The target is the Holliday junction resolvase RuvX from Bacillota.

Target sequence: MSRAMGLDVGTKTIGIAFSDPTYLIAQAHSTLKRTQLSQDLAAVERLIQEQDVREIVIGLPKHMNNQLSDSARRAQSFGAELRKKGYSIEYQDERLSTKSASQVLMKTGVRRENRKKHVDAVAATFILQQWLDRRSKQQ

Starting antibody Fv, numbered sequentially along each chain: VH: QVQLQESGPGLVAPSQSLSITCTVSGFYLFIAIMNWVRQPPGKGLEWLGMIYLDTMLSYNSALKSRLSISKDNSKSQVFLKMNSLHTDDTARYYCARQDFTYLKYWGQGTTLTVSS VL: DIVLTQSPASLSASVGETVTITCRASGNVRYSLAWYQQKQGKSPQLLVYYIDKLADGVPSRFSGSGSGTQYSLKINSLQPDDFGSYYCQHASQYPWTFGGGTKLEIK

Structure prediction before any mutation:
Amino acid sequence: MSRAMGLDVGTKTIGIAFSDPTYLIAQAHSTLKRTQLSQDLAAVERLIQEQDVREIVIGLPKHMNNQLSDSARRAQSFGAELRKKGYSIEYQDERLSTKSASQVLMKTGVRRENRKKHVDAVAATFILQQWLDRRSKQQ
Amino acid sequence: QVQLQESGPGLVAPSQSLSITCTVSGFYLFIAIMNWVRQPPGKGLEWLGMIYLDTMLSYNSALKSRLSISKDNSKSQVFLKMNSLHTDDTARYYCARQDFTYLKYWGQGTTLTVSS
Amino acid sequence: DIVLTQSPASLSASVGETVTITCRASGNVRYSLAWYQQKQGKSPQLLVYYIDKLADGVPSRFSGSGSGTQYSLKINSLQPDDFGSYYCQHASQYPWTFGGGTKLEIK
């Protein structure tokens, strides 16, 4: 059973979500604390193997004028390293998904110091869910 | 410890509206996928709908015009509202937490009787 | 909507027998088929997910199988505690649906 993986690649953390095997729904999994690139990639690879991931979707936070931000370049660099390892990488525009994740968490009563852990995993969920929804309409 | 508990009015007259509450604990409701399922007496299970991330909703096709699912994350509560009740809506109503594509945790259910 | 047709609707068997319940789908459900057990007066409980994965605490005498549109739940060495109703459920697309159920009675 293969799944899709959603990644929200930040400077200090990576948010992680997975789909079900029929590519219907994305669900938040975890937030990875970043250390060094090689260790970050190895941790993501372990999850890919554990969940039998076939498709990897990385959020691409462009500026509203469609220009690449520093965050978008970071995401592309991480994706390029995974692609070198033979993984299938797709990018999903996340300009609205990150805002939605932050707004949802601010309403929940989660303590401020813990919000960052949840924001990234929820953002990854929105990234992946948007990709799943678009895929189902396009075939 | 994951817990789900349904509560509702028990007895309601036809044509009135139903509101059932599912109160949860042991997990963060805001990122949980919550479902409603009912079971008429002596009959099988009928999926009613789901809510996820306050923005993703799906409903049973036959009942969609009469159903509304909402939640209050600060109170850890999920709500099922159904309008224009019929005697055929008599059932035990369950809330359940979805894990990917299956219903892993179920409440005890609450019985609704629709009778004049 | 995908329709699930369970058979038989009811089944009587003796302790120690092996029984098989079937679930036919009107469309391909791929990996997203689950089985639930409901004992009388209780809530449903997850028994099998992803066709053949046992939920925590489920004895190995239960097994799921199938592909495409044809699925089965097999119970080896039937025990008295296995008495109850069994439902298949698909989640390959919304809306979700359950099969009509199979009532398993012990002779």

All structures and binding outcomes here are computational predictions, and none has been measured.

## Mutant 1

This mutant combines heavy D99E+F100Y with light S92V. Heavy F100, in CDR-H3, packs against target F18, S19, D20 and Q27, while heavy D99 grazes Q27 and light S92 grazes T22 and L24. The complex is predicted to be more tightly bound, and all three substitutions are kept. Their contacts are unchanged, including a backbone hydrogen bond from heavy 100 to Q27. Light R30 now packs on target T22, but the source of the gain is unclear.

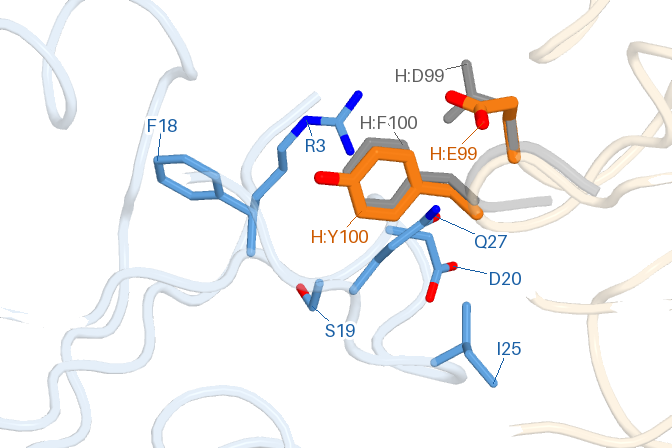
Heavy F100Y+D99E near target F18, S19, D20 and Q27, with old side chains gray, new ones orange and target residues blue. These views use one predicted model apiece and draw its polar contacts as dashes; only those that persist from model to model count as bonds in the text.

## Mutant 2

Heavy I33T+Y100R accompanies light S32A+Y50F. Heavy I33 and Y100 both contact target Q27, light S32 hydrogen-bonds to T22, and light Y50 rests on M1, R3 and P21. Predicted binding falls far below that of the best design so far. No reliable binding geometry emerges, so the loss cannot be traced to particular contacts.

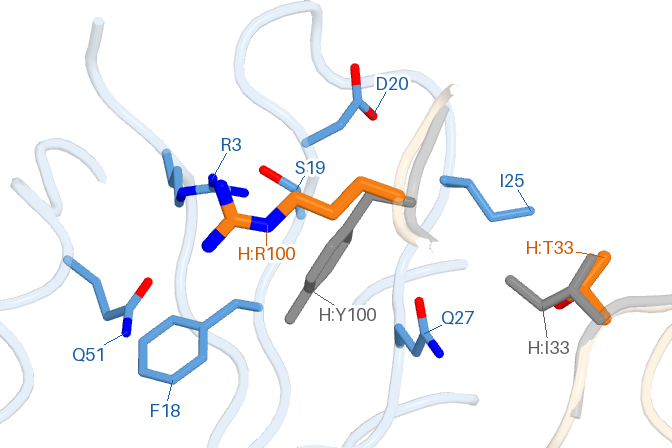
Heavy Y100R+I33T, overlaid on the earlier design's pose, near target F18, D20, I25 and Q27.

## Mutant 3

The substitutions are heavy Y52I+L53P and light Y31E+A91G. In CDR-H2, Y52 packs on target I25 and T125 and hydrogen-bonds to the A26 backbone, while L53 meets F126. Light Y31 covers M1 and P21, and A91 skims T22 and L24. The predicted interaction suffers greatly. Heavy I52 has no stable contact, P53 only brushes F126, and light E31 loses P21, suggesting a loss of nonpolar packing on both chains.

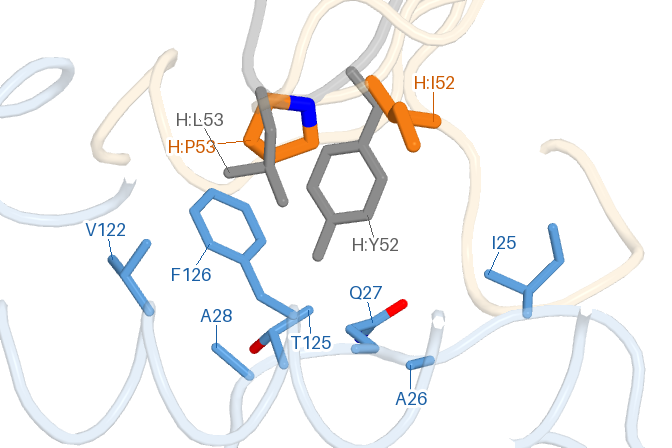
Heavy Y52I+L53P near target I25, A26, T125 and F126.

## Mutant 4

Heavy Y28S+T55F is paired with light R30L. Heavy Y28, in CDR-H1, lies against target H118, T55 grazes F126, and light R30 packs on T22 and hydrogen-bonds to its backbone. The modelled complex is more loosely bound. Heavy F55 gains V104 and F126, but L53 loses F126, S28 scarcely reaches H118, and light L30 cannot form the hydrogen bond. These losses probably outweigh the added packing.

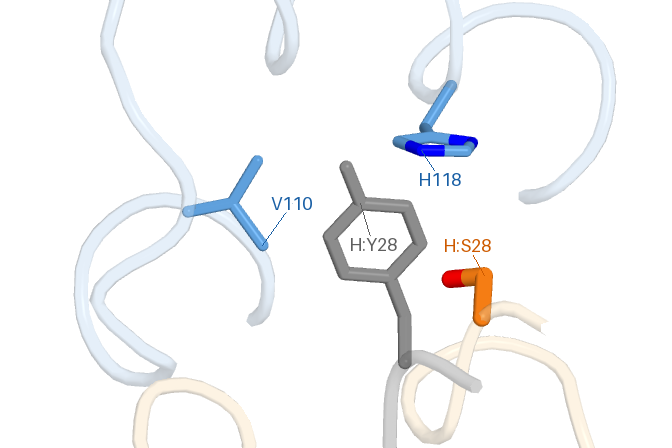
Heavy Y28S near target V110 and H118.

## Mutant 5

Heavy Y52K+T101Y and light Y50G alter residues that contact target I25, A26 and T125 (Y52), D20 (T101), and M1, R3 and P21 (Y50). Computed binding trails that of the best design so far by a wide margin. The antibody cannot be placed with confidence, leaving the cause unresolved.

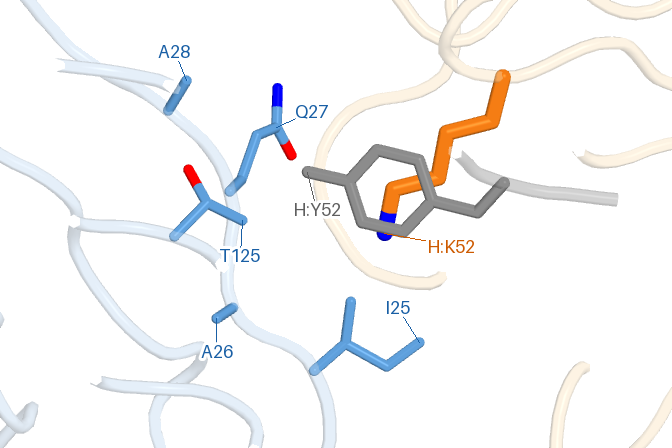
Heavy Y52K near target I25, A26 and T125.

## Mutant 6

Light A91G+Y94F+W96F changes only CDR-L3. Y94 packs on target L24, which A91 and W96 touch only lightly. The interaction is predicted to benefit, and these substitutions join those of mutant 1. Light F94 now spans L24 and I25, and F96 packs on L24. Phenylalanine lacks a polar group and plausibly suits this aliphatic patch, although no substitution is tested alone.

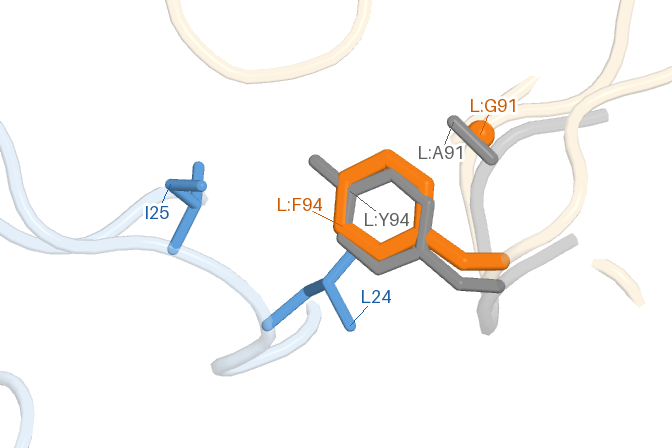
Light Y94F+A91G near target L24 and I25.

## Mutant 7

Heavy L53R+D54E is combined with light Y31F. Heavy L53 packs on target F126, D54 skims V104 and K107, and light Y31 contacts M1, P21 and T22. The complex is expected to be more loosely bound. Heavy R53 retains F126, but E54 has no consistent partner and light F31 loses T22. The missing hydroxyl may matter, as may a charge placed against the F126 ring.

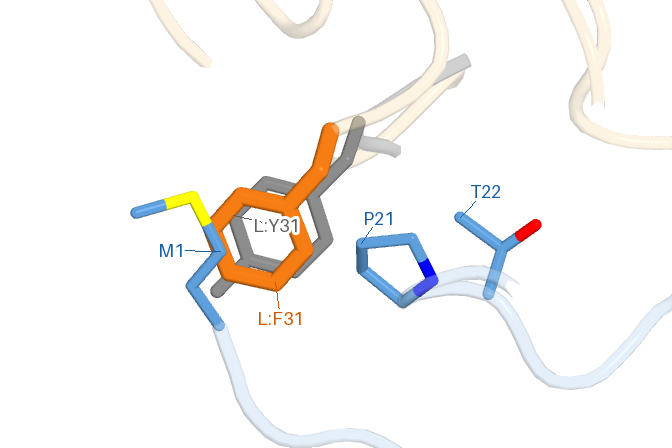
Light Y31F near target M1, P21 and T22.

## Mutant 8

This mutant carries heavy L53M+Y100L and light K53F+G91V. Heavy L53 contacts target F126 and Y100 covers F18 to D20 and Q27, while light K53 grazes M1 and G91 grazes T22 and L24. Predicted binding is far weaker than for the best design so far. No dependable pose is found. As in mutant 2, heavy 100 has lost its aromatic ring, a possible shared cause.

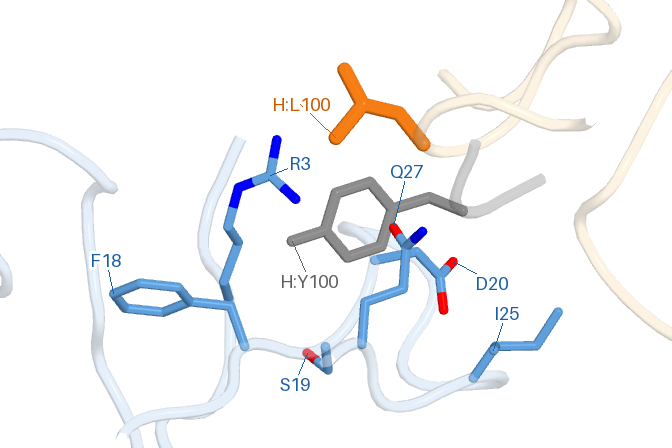
Heavy Y100L near target F18, S19, D20 and Q27.

## Mutant 9

Heavy Y100F restores the starting residue against target F18 to D20 and Q27, and light G91M+F96Y alters two residues beside L24. The modelled interaction suffers. Heavy F100 keeps the same contacts, but light Y96 and F94 no longer pack on L24. Heavy I33 also loses I25, and light S32 its hydrogen bond to T22. Added bulk in CDR-L3 may disturb the fit.

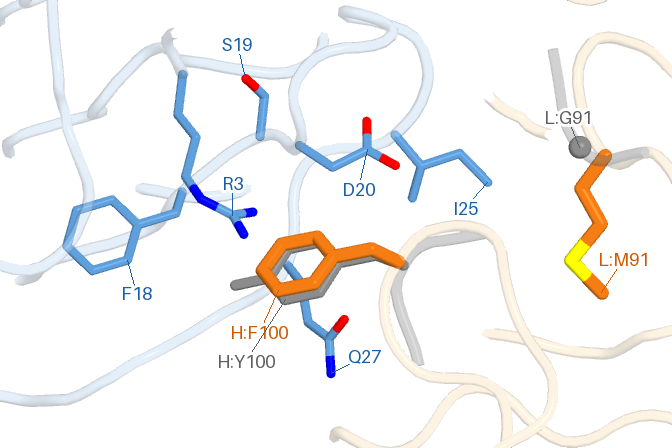
Heavy Y100F+light G91M, with target F18, S19, D20, I25 and Q27.

## Mutant 10

Heavy Y28W+Y52K accompanies light V92L. Heavy Y28 packs on target V110 and H118, Y52 engages I25 and the A26 backbone, and light V92 packs on T22. The complex is predicted to be about as tightly bound, and the mutant 6 design stays. Heavy W28 adds L105 and V122, K52 hydrogen-bonds to A26 and Q129, and E99 to Q27. These gains may offset packing lost on I25, Q27 and Q129. Y52K alone therefore seems unlikely to explain mutant 5.

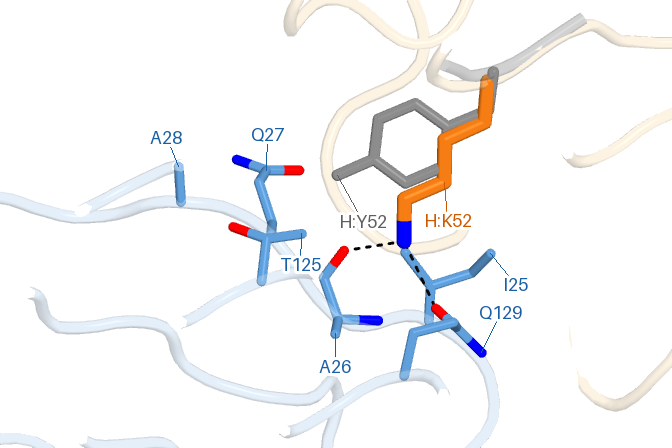
Heavy Y52K near target I25, A26 and Q129.

## Mutant 11

The substitutions are heavy L53I and light Y50L+K53R. Heavy L53 meets target F126, light Y50 packs on M1 and P21, and light K53 brushes M1. Computed binding resembles that of the best design so far, which is retained. All three replacements preserve these contacts, suggesting that M1 and P21 accept a nonpolar partner without a ring.

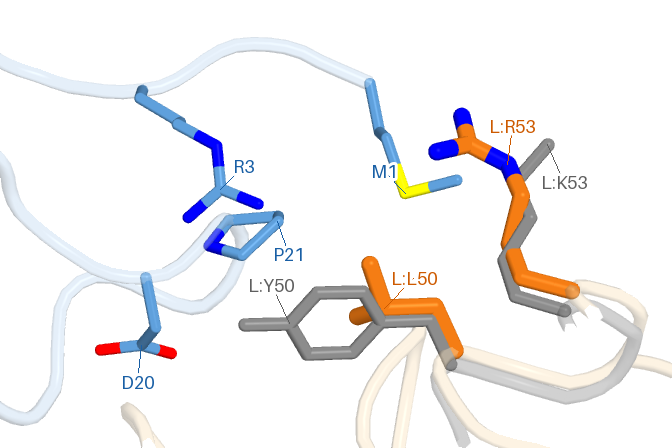
Light Y50L+K53R near target M1, R3 and P21.

## Mutant 12

Heavy Y52W+Q98N is joined by light Y50R. Heavy Y52 engages target I25 and A26, Q98 grazes Q27, and light Y50 covers M1 and P21. The interaction is predicted to suffer severely. Heavy W52 packs more widely but loses the A26 hydrogen bond, and neighboring I33 and M56 lose packing. Light R50 gives up M1 and sits close to target R3, so charge repulsion probably contributes.

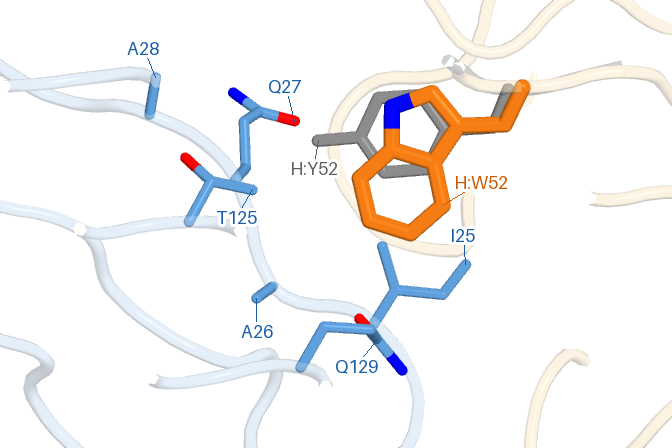
Heavy Y52W near target I25, A26, T125 and Q129.

## Mutant 13

Heavy Y28S+F30N is paired with light Y31W+G91L. Together, heavy Y28 and F30 cover target V104, L105, T108, V110 and H118. Light Y31 contacts M1, P21 and T22, and G91 skims T22 and L24. The modelled complex is much more loosely bound. Heavy N30 retains only T108, S28 merely brushes H118, and both light replacements lose T22. Small polar side chains probably cover the largely hydrophobic CDR-H1 site poorly.

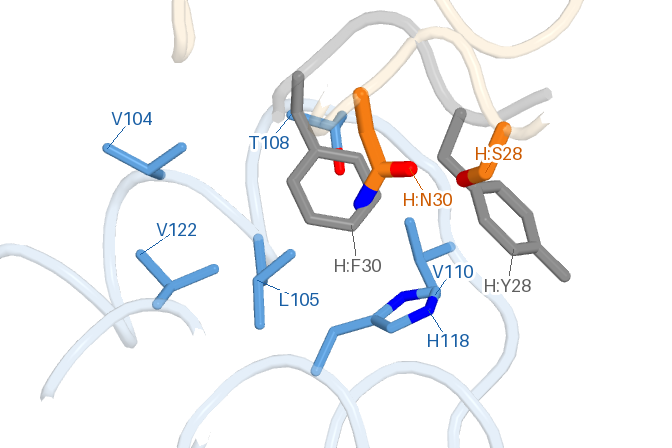
Heavy F30N+Y28S near target V104, L105, T108, V110 and H118.

## Mutant 14

Heavy Y28L+Y100F and light V92G replace residues on target V110 and H118 (Y28), F18 to D20 and Q27 (Y100), and T22 (V92). Predicted binding trails that of the best design so far. Heavy L28 loses V110, and light G92 loses T22. Heavy F100 keeps D20 and the Q27 hydrogen bond but shifts from F18 and S19 toward R3. Thinner packing at these sites is the likely cost.

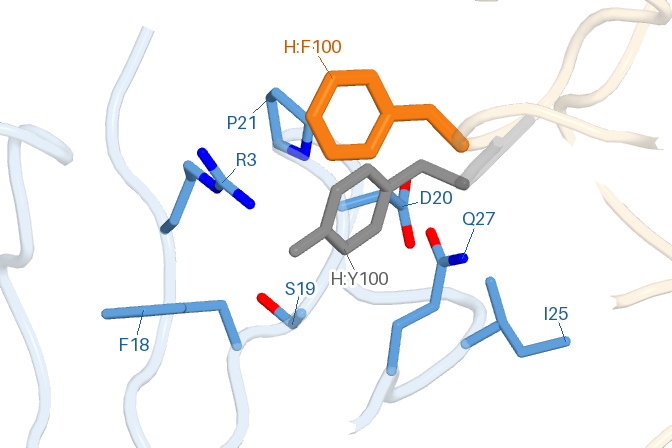
Heavy Y100F near target R3, F18, S19, D20 and Q27.

## Mutant 15

Heavy I33L+M56R+L57A is combined with light V29I. Heavy I33 packs on target I25 and Q27, M56 packs on I25 and Q129, L57 has no stable contact, and light V29 grazes T22. The predicted interaction benefits, and all four substitutions are kept. Heavy R56 forms a salt bridge with target D133, while heavy I31 gains H118 and M50 gains I25. Heavy L33 makes only light contact, Y52 trades I25 and A26 for Q129, and light S32 loses its hydrogen bond. The charge pair plausibly helps, though its effect is not isolated.

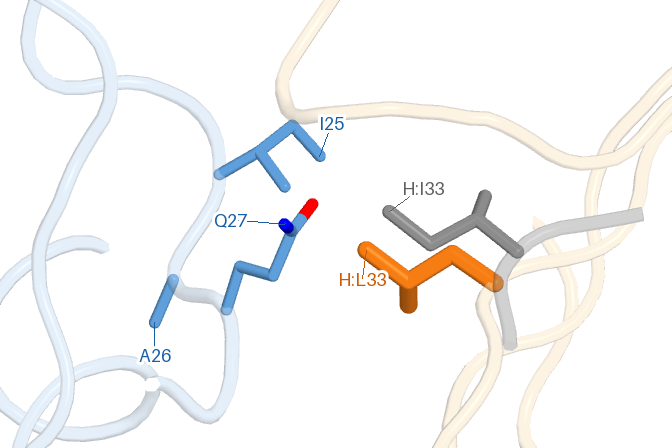
Heavy I33L near target I25, A26 and Q27.

## Final design

The best design overall carries heavy I33L+M56R+L57A+D99E+F100Y and light V29I+A91G+S92V+Y94F+W96F. It is predicted to bind far better than the starting antibody, with a confidently modelled interface.

Final sequence: VH: QVQLQESGPGLVAPSQSLSITCTVSGFYLFIALMNWVRQPPGKGLEWLGMIYLDTRASYNSALKSRLSISKDNSKSQVFLKMNSLHTDDTARYYCARQEYTYLKYWGQGTTLTVSS VL: DIVLTQSPASLSASVGETVTITCRASGNIRYSLAWYQQKQGKSPQLLVYYIDKLADGVPSRFSGSGSGTQYSLKINSLQPDDFGSYYCQHGVQFPFTFGGGTKLEIK

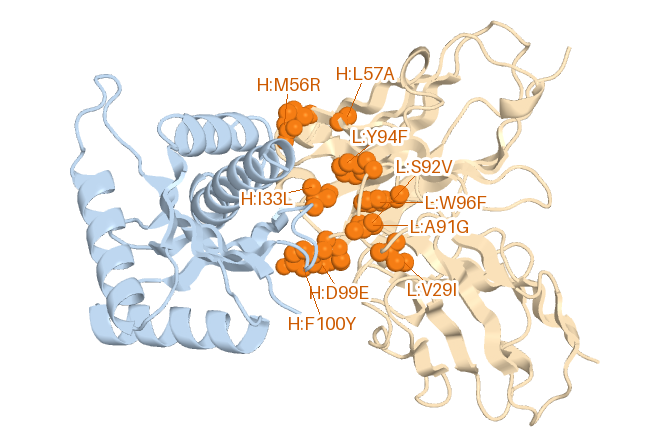
The final complex, with the target pale blue, the binder pale orange and side chains that differ from the start as orange spheres.

## What the predictions favor

Although every mutant changes several residues, the predictions favor large aromatics at heavy 28 and 30, over target L105, T108, V110 and H118, and tyrosine at heavy 100, against F18 to D20 and Q27. Target F126 suits leucine or isoleucine at heavy 53, and D133 offers a partner for arginine at heavy 56. Heavy 52 retains tyrosine, with lysine tolerated in one context.

On the light chain, they favor phenylalanines at 94 and 96 against target L24, arginine at 30 and valine or leucine at 92 beside T22, and tyrosine at 31 and tyrosine or leucine at 50 over M1 and P21. They disfavor small polar residues at heavy 28 and 30, loss of the ring at heavy 100, bulk at light 91, and positive charge at light 50 near target R3.